# Fitting a minibinder helix to an Rrf2 family regulator

The surface this binder covers is a patchwork of loops, with short stretches of strand and helix alongside. It offers exposed backbone for hydrogen bonding, a few hydrophobic side chains and several charged ones. It belongs to an Rrf2 family transcriptional regulator from Enterobacteriaceae.

Target sequence: MRISTRCQYAIQVSLLLTRAEGAVTTAEMHQKLGISVSYLEQLLAVLRQKEIVASIRGPGGGYLLARHPDSISAGEIIQAFQNESQKSSDTKADELSLMWQQFCRETWQYLSRRTLGQMTSQGSVVRMPG

The starting design is a 79-residue minibinder that meets the target with its first helix.

Starting sequence: SDDGLTEEQRRRERRIGRDKEYVLRRRLAKAKQVASSGGEFAAAKEEILRESVLSIPDSMSPRARRRLERRFREAVEAQ

In silico complex, binder last:
Amino acid sequence: MRISTRCQYAIQVSLLLTRAEGAVTTAEMHQKLGISVSYLEQLLAVLRQKEIVASIRGPGGGYLLARHPDSISAGEIIQAFQNESQKSSDTKADELSLMWQQFCRETWQYLSRRTLGQMTSQGSVVRMPG
Amino acid sequence: SDDGLTEEQRRRERRIGRDKEYVLRRRLAKAKQVASSGGEFAAAKEEILRESVLSIPDSMSPRARRRLERRFREAVEAQ
Repeated sequence: MRISTRCQYAIQVSLLLTRAEGAVTTAEMHQKLGISVSYLEQLLAVLRQKEIVASIRGPGGGYLLARHPDSISAGEIIQAFQNESQKSSDTKADELSLMWQQFCRETWQYLSRRTLGQMTSQGSVVRMPG
Repeated sequence: SDDGLTEEQRRRERRIGRDKEYVLRRRLAKAKQVASSGGEFAAAKEEILRESVLSIPDSMSPRARRRLERRFREAVEAQ
């Protein structure tokens, strides 16, 4: 279980879109996040393919979330970028590998419960359970 | 009321409706921000409404579709 730098930036972009009142251009994202426009376009292509964001063309165009923030989780975003860097190495199956897989599944279930709406409604601070 | 739809289908329809209305409202907000005239904004509102209605899946029940279309029209008219 690892959250790549690409994935961390994708989450930041998604949180920015969650807080914005309308569509946001890549120039605006660059201004707020410091991520190059070229790199932002790569991230947005993945997010668009996974139906996490949508692009609007024409005057006033830009990017917005494709679904309500309560319908999008951090887990979805992590999964969208995790498969790019780690494809098909399931040929080794021993006890430690299986224990690791179980841990990852449980961690994944936890992350899948955190929505963008939840993350932004608490001032962008993750609250510890309990 | 039970119209033969499963609880899962009703939940899915509510989620779809919420998602589509969210997108429509964000498009309206951006269009209002960038429109340079009332005529330009009025044209944008009509386009946003048309596209939002076309985006409703064919699998949505007729009652839920009519309700969602009404919500779209109300949201556009409030602008």

All structures and binding effects described here are computed, not measured. Each step mutates the incumbent, meaning the best design so far.

## 1. What do D19I + V23F do together?

D19I + V23F underperforms badly in silico. In the starting design, binder Asp19 rests against target Arg67 and hydrogen-bonds to Ser71 and the His68 backbone, while binder Val23 touches target Leu64 and Ala66. The variant cannot be placed reliably on the target. Lost hydrogen bonds or added bulk could be responsible.

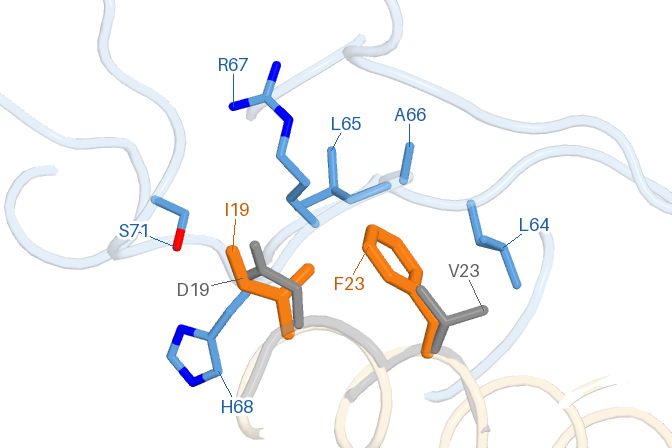
D19I + V23F laid onto the earlier pose, with old side chains gray, new ones orange and target residues, including Leu64, His68 and Ser71, blue. The close-ups each come from a single predicted structure, whose polar contacts are dashed; the discussion ignores those that don't recur across predictions.

## 2. How does A29L + K30Q fare?

Predicted binding is stronger with A29L + K30Q, which becomes the incumbent. Binder Leu29 leans on target Glu21, which alanine only grazed. Binder Gln30 trades lysine's contacts with target Gly22, Ala23 and Gly60 for contact with Ile56 and a hydrogen bond to the Gly60 backbone. Meanwhile, binder Arg26 and Arg27 let go of target Thr18 and Ile56, respectively. Neither mutation can be credited alone.

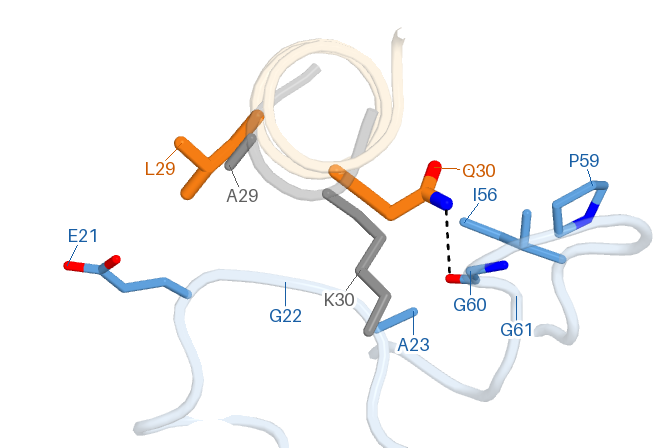
A29L + K30Q near target Glu21, Ala23, Ile56 and Gly60.

## 3. What does serine do at position 19?

D19S underperforms the incumbent in silico. Binder Ser19 keeps the contacts with target Arg67 and His68 but loses the hydrogen bond to Ser71, probably because it is shorter. Binder Arg18 also loses its bond to that target serine.

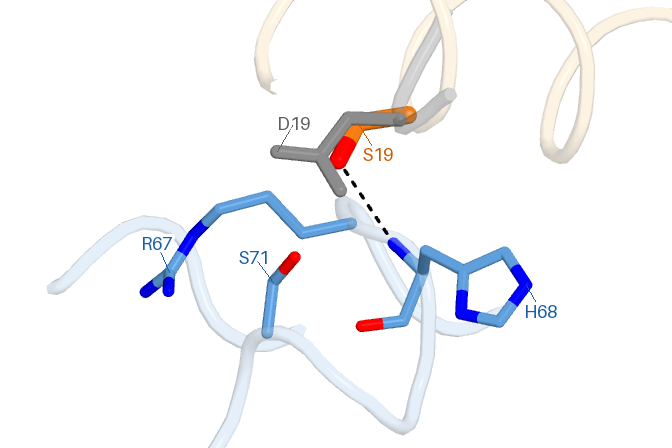
D19S beside target Arg67, His68 and Ser71.

## 4. What if binder Tyr22 becomes methionine?

With Y22M, predicted binding is much weaker. The tyrosine lies against target Leu65, Arg67, His68 and Pro69, and no trustworthy pose emerges without it. A flexible chain seems a poor substitute for a broad, rigid ring.

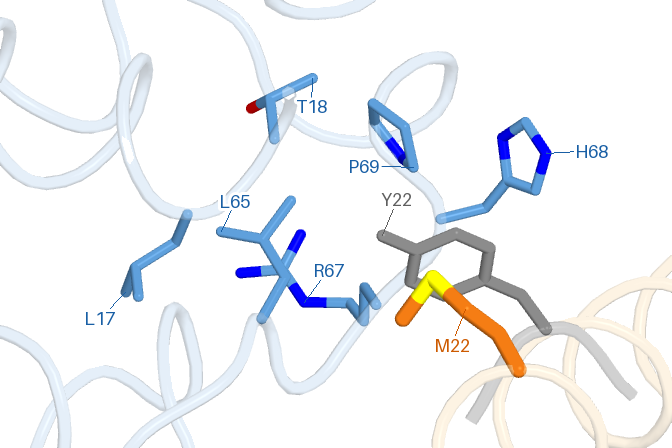
Y22M among target Leu65, Arg67, His68 and Pro69.

## 5. What follows a charge reversal at position 18?

R18E weakens predicted binding. Binder Arg18 lies along target His68 and hydrogen-bonds to Ser71, whereas glutamate only brushes His68. Its shorter reach may matter as much as its charge.

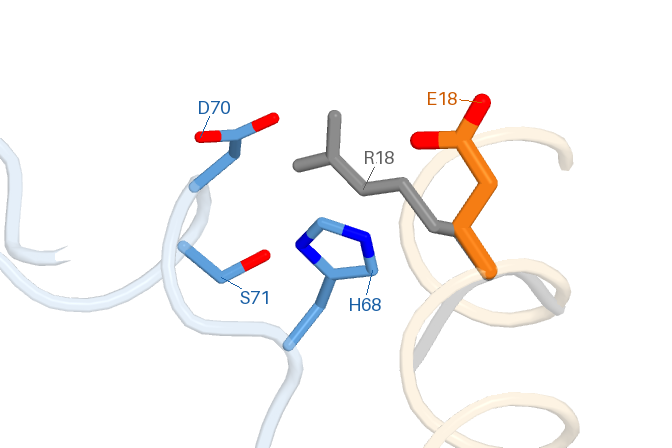
R18E with target His68, Asp70 and Ser71.

## 6. How does threonine compare at position 26?

R26T outperforms the incumbent in silico and is carried forward. Binder Arg26 hydrogen-bonded to the backbone of target Ala20 and Glu21; the compact threonine instead nestles against target Gly22 and Leu64. Binder Gln33 picks up a bond to the target's Glu21 backbone, so the gain may come from adding packing while still holding that loop.

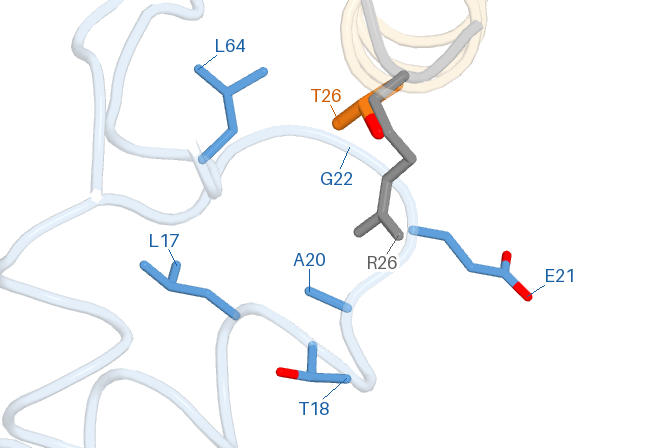
R26T near target Ala20, Glu21, Gly22 and Leu64.

## 7. What happens with isoleucine at position 30?

Q30I makes predicted binding far weaker, leaving no dependable pose. In the current incumbent, binder Gln30 touches target Ala23 and hydrogen-bonds to the backbones of Ala23 and Gly60. Isoleucine's side chain cannot form this polar bridge between loops, which likely explains the loss.

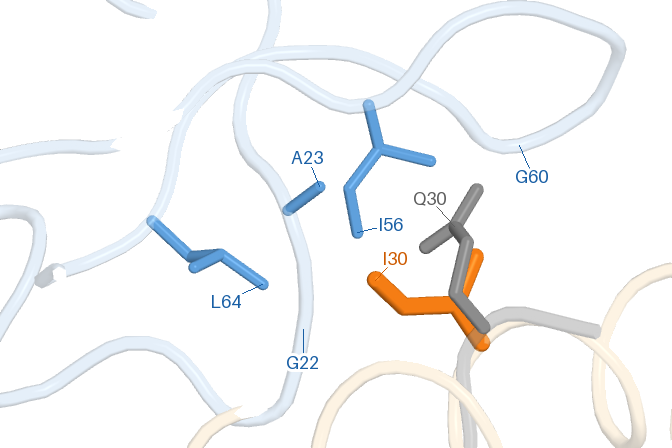
Q30I with target Ala23, Ile56 and Gly60.

## 8. What does a positive charge do at position 29?

L29K leaves predicted binding essentially unchanged, so the binder keeps Leu29. Lysine preserves the packing against target Glu21 and adds a salt bridge to it. Exposed salt bridges often contribute little because water competes for both charges, which may be the case here.

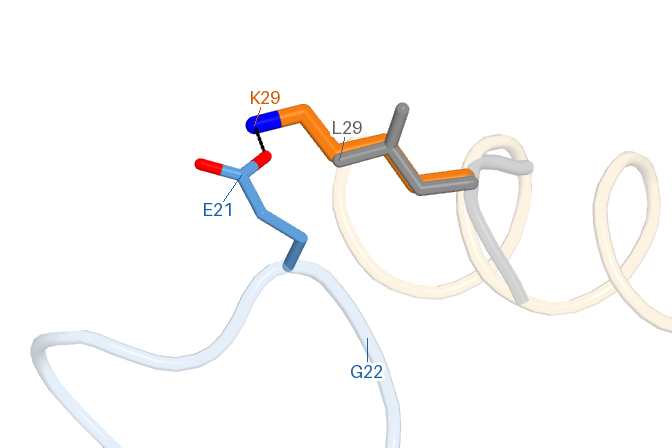
L29K beside target Glu21 and Gly22.

## 9. How does arginine fare at position 19?

D19R underperforms by a wide margin in silico, and its placement is uncertain. Binder Asp19 can accept hydrogen bonds from target Ser71 and the His68 backbone. Arginine is a long donor, presumably unsuited to that role, and may also repel target Arg67.

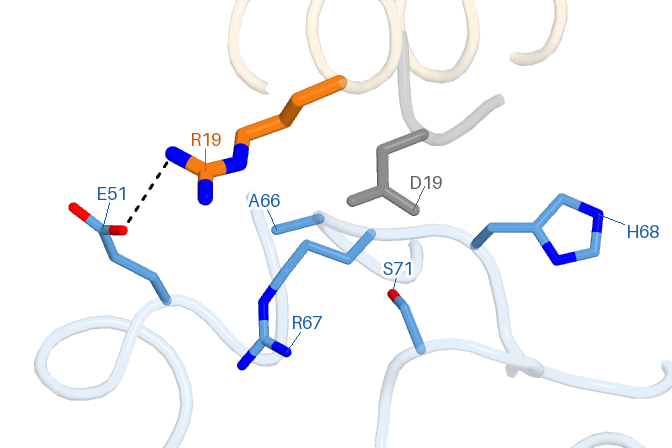
D19R near target Arg67, His68 and Ser71.

## 10. What if binder Arg18 becomes histidine?

Predicted binding is weaker for R18H. The ring hardly reaches target His68, and the hydrogen bond to target Ser71 disappears. As with glutamate, the side chain appears too short.

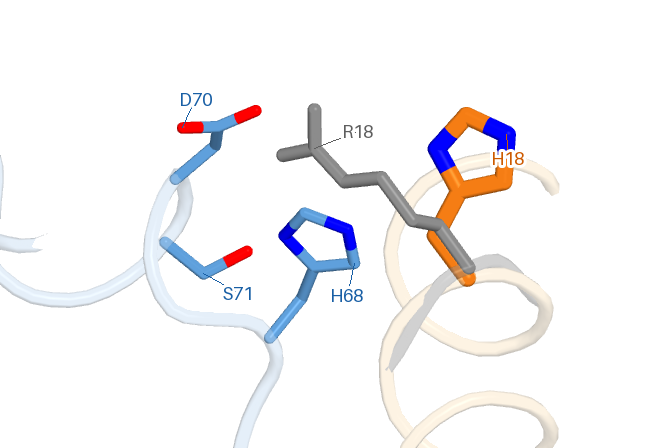
R18H with target His68, Asp70 and Ser71.

## 11. What does threonine do at position 22?

Y22T gives much weaker predicted binding, with no reliable docking arrangement. Threonine retains a hydroxyl but is probably too small to cover the target from Leu65 to Pro69. Together with methionine, it points to the importance of the ring.

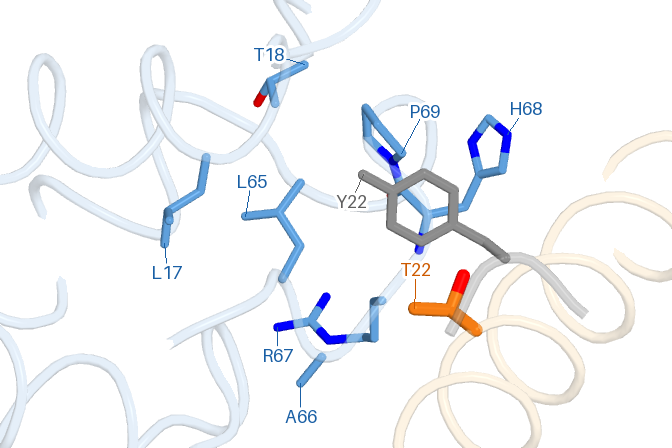
Y22T among target Leu65, Arg67, His68 and Pro69.

## 12. What comes of pairing D19S + R27A?

D19S + R27A underperforms heavily in silico and yields no credible pose. It replaces the hydrogen-bonding binder Asp19 along with binder Arg27, which only skims target Ile56 and Leu64. Serine already hurt an earlier incumbent, but this step cannot separate the two effects.

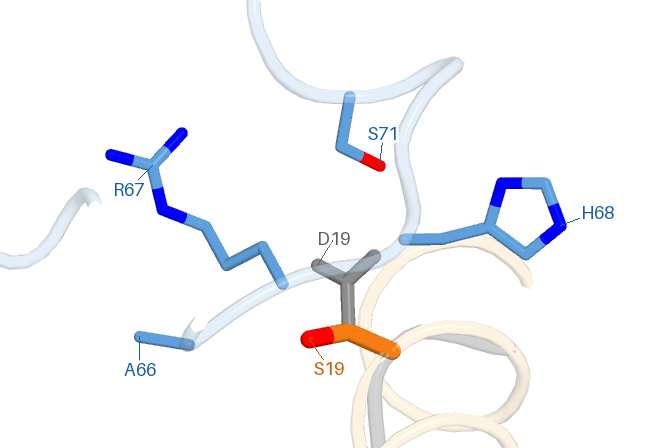
D19S laid onto the earlier pose, near target Arg67, His68 and Ser71.

## 13. How does R18K + Q30I compare?

For R18K + Q30I, predicted binding is far weaker and the pose is unresolved. The mutations replace the binder side chains bonded to target Ser71 and to the Ala23 and Gly60 backbones. Q30I alone caused a large drop, so this says little about lysine.

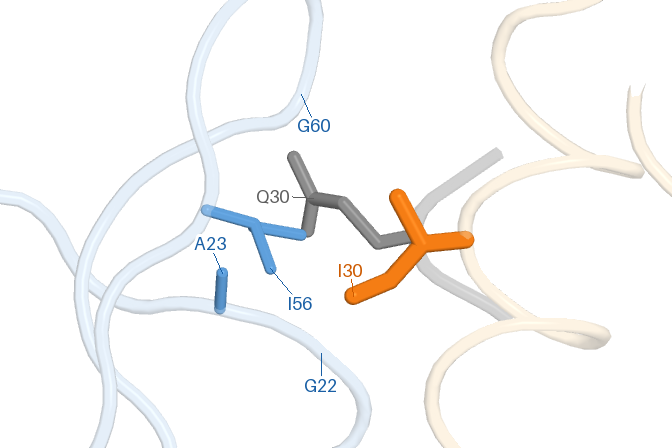
Q30I near target Gly22, Ala23, Ile56 and Gly60.

## 14. What does D19S alone do to this incumbent?

D19S, now alongside binder Thr26, underperforms sharply in silico. Serine again holds target Arg67 and His68 but misses Ser71. Binder Arg18 swaps its own Ser71 bond for a salt bridge with target Asp70, apparently without compensating. A large loss like that of step 12 therefore does not require R27A.

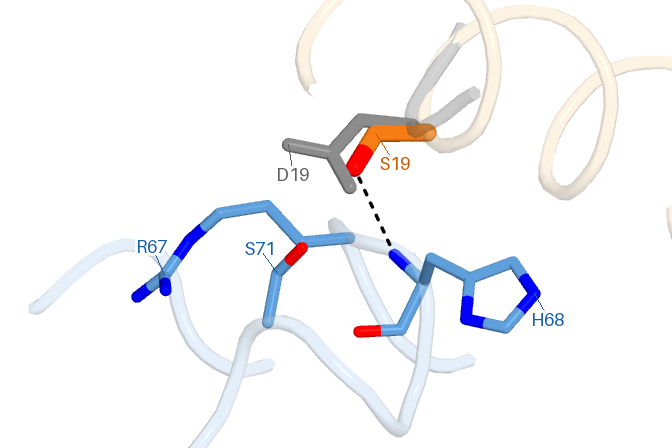
D19S with target Arg67, His68 and Ser71.

## 15. What if binder Thr26 becomes leucine?

T26L weakens predicted binding. Leucine still meets target Leu64 but gives up threonine's contact with Gly22. A compact fit seems to count for more here than extra hydrophobic surface.

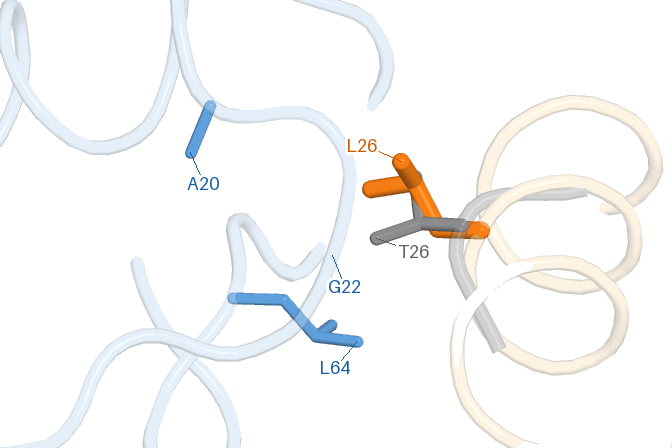
T26L beside target Ala20, Gly22 and Leu64.

## 16. How does glutamine fare at position 18?

R18Q underperforms in silico. Glutamine stays against target His68 yet makes no hydrogen bond to Ser71. Every single mutation of binder Arg18 so far loses that bond, suggesting that packing alone is insufficient.

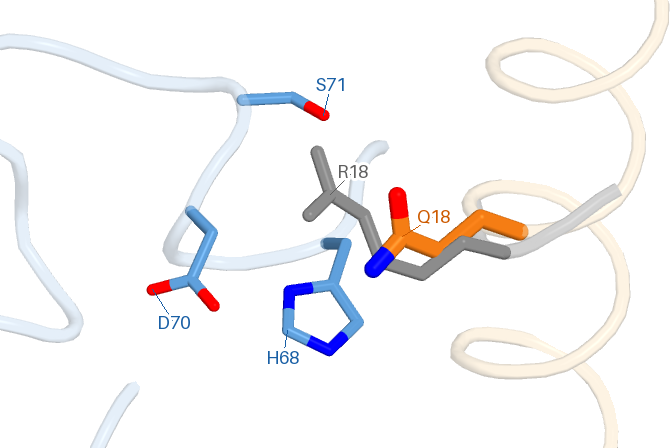
R18Q with target His68, Asp70 and Ser71.

## 17. What does lysine do at position 33?

Q33K strengthens predicted binding and becomes the incumbent. Binder Lys33 hydrogen-bonds to the backbone of target Glu21 just as glutamine did, so the contacts do not explain the gain. Attraction to that glutamate's negative charge is one possibility.

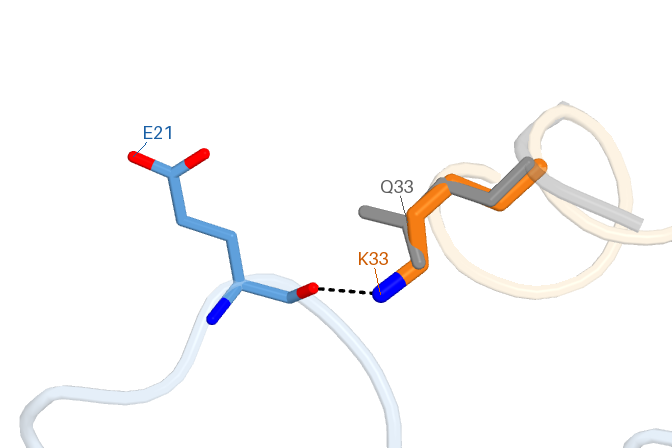
Q33K beside target Glu21.

## What does this target want from a binder?

The best design carries R26T + A29L + K30Q + Q33K. It far outperforms the start in silico, and its interface is modelled with confidence.

Final sequence: SDDGLTEEQRRRERRIGRDKEYVLRTRLLQAKKVASSGGEFAAAKEEILRESVLSIPDSMSPRARRRLERRFREAVEAQ

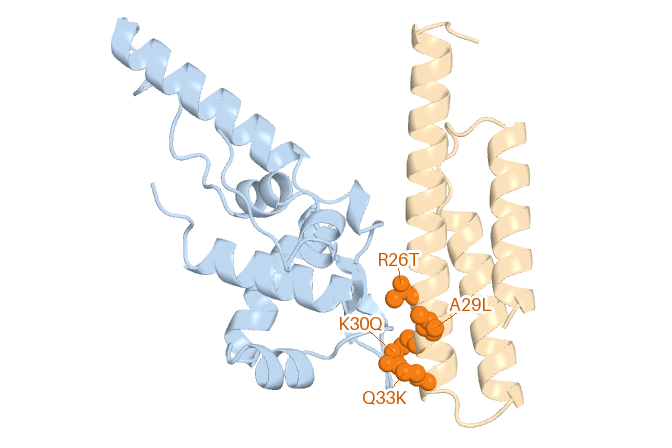
The final complex, with the target pale blue, the binder pale orange and side chains that differ from the start as orange spheres.

The predictions favor an anchor of binder Arg18, Asp19 and Tyr22 against the target stretch from Leu65 to Ser71. That means a long hydrogen-bond donor at 18, a short carboxylate at 19 and an aromatic ring at 22. Beside them, binder Val23 rests on target Ala66.

Farther along the helix, they favor side chains that engage the target's loops. Compact Thr26 fits against target Gly22 and Leu64, the amide of binder Gln30 bridges the target's Ala23 and Gly60 backbones, and binder Lys33 reaches the backbone of target Glu21. Binder position 29 accepts leucine or lysine about equally.

The computed results argue most strongly against replacing binder Asp19, removing the ring at 22 or putting isoleucine at 30. They also discourage shorter side chains at 18 and larger ones, such as leucine or arginine, at 26.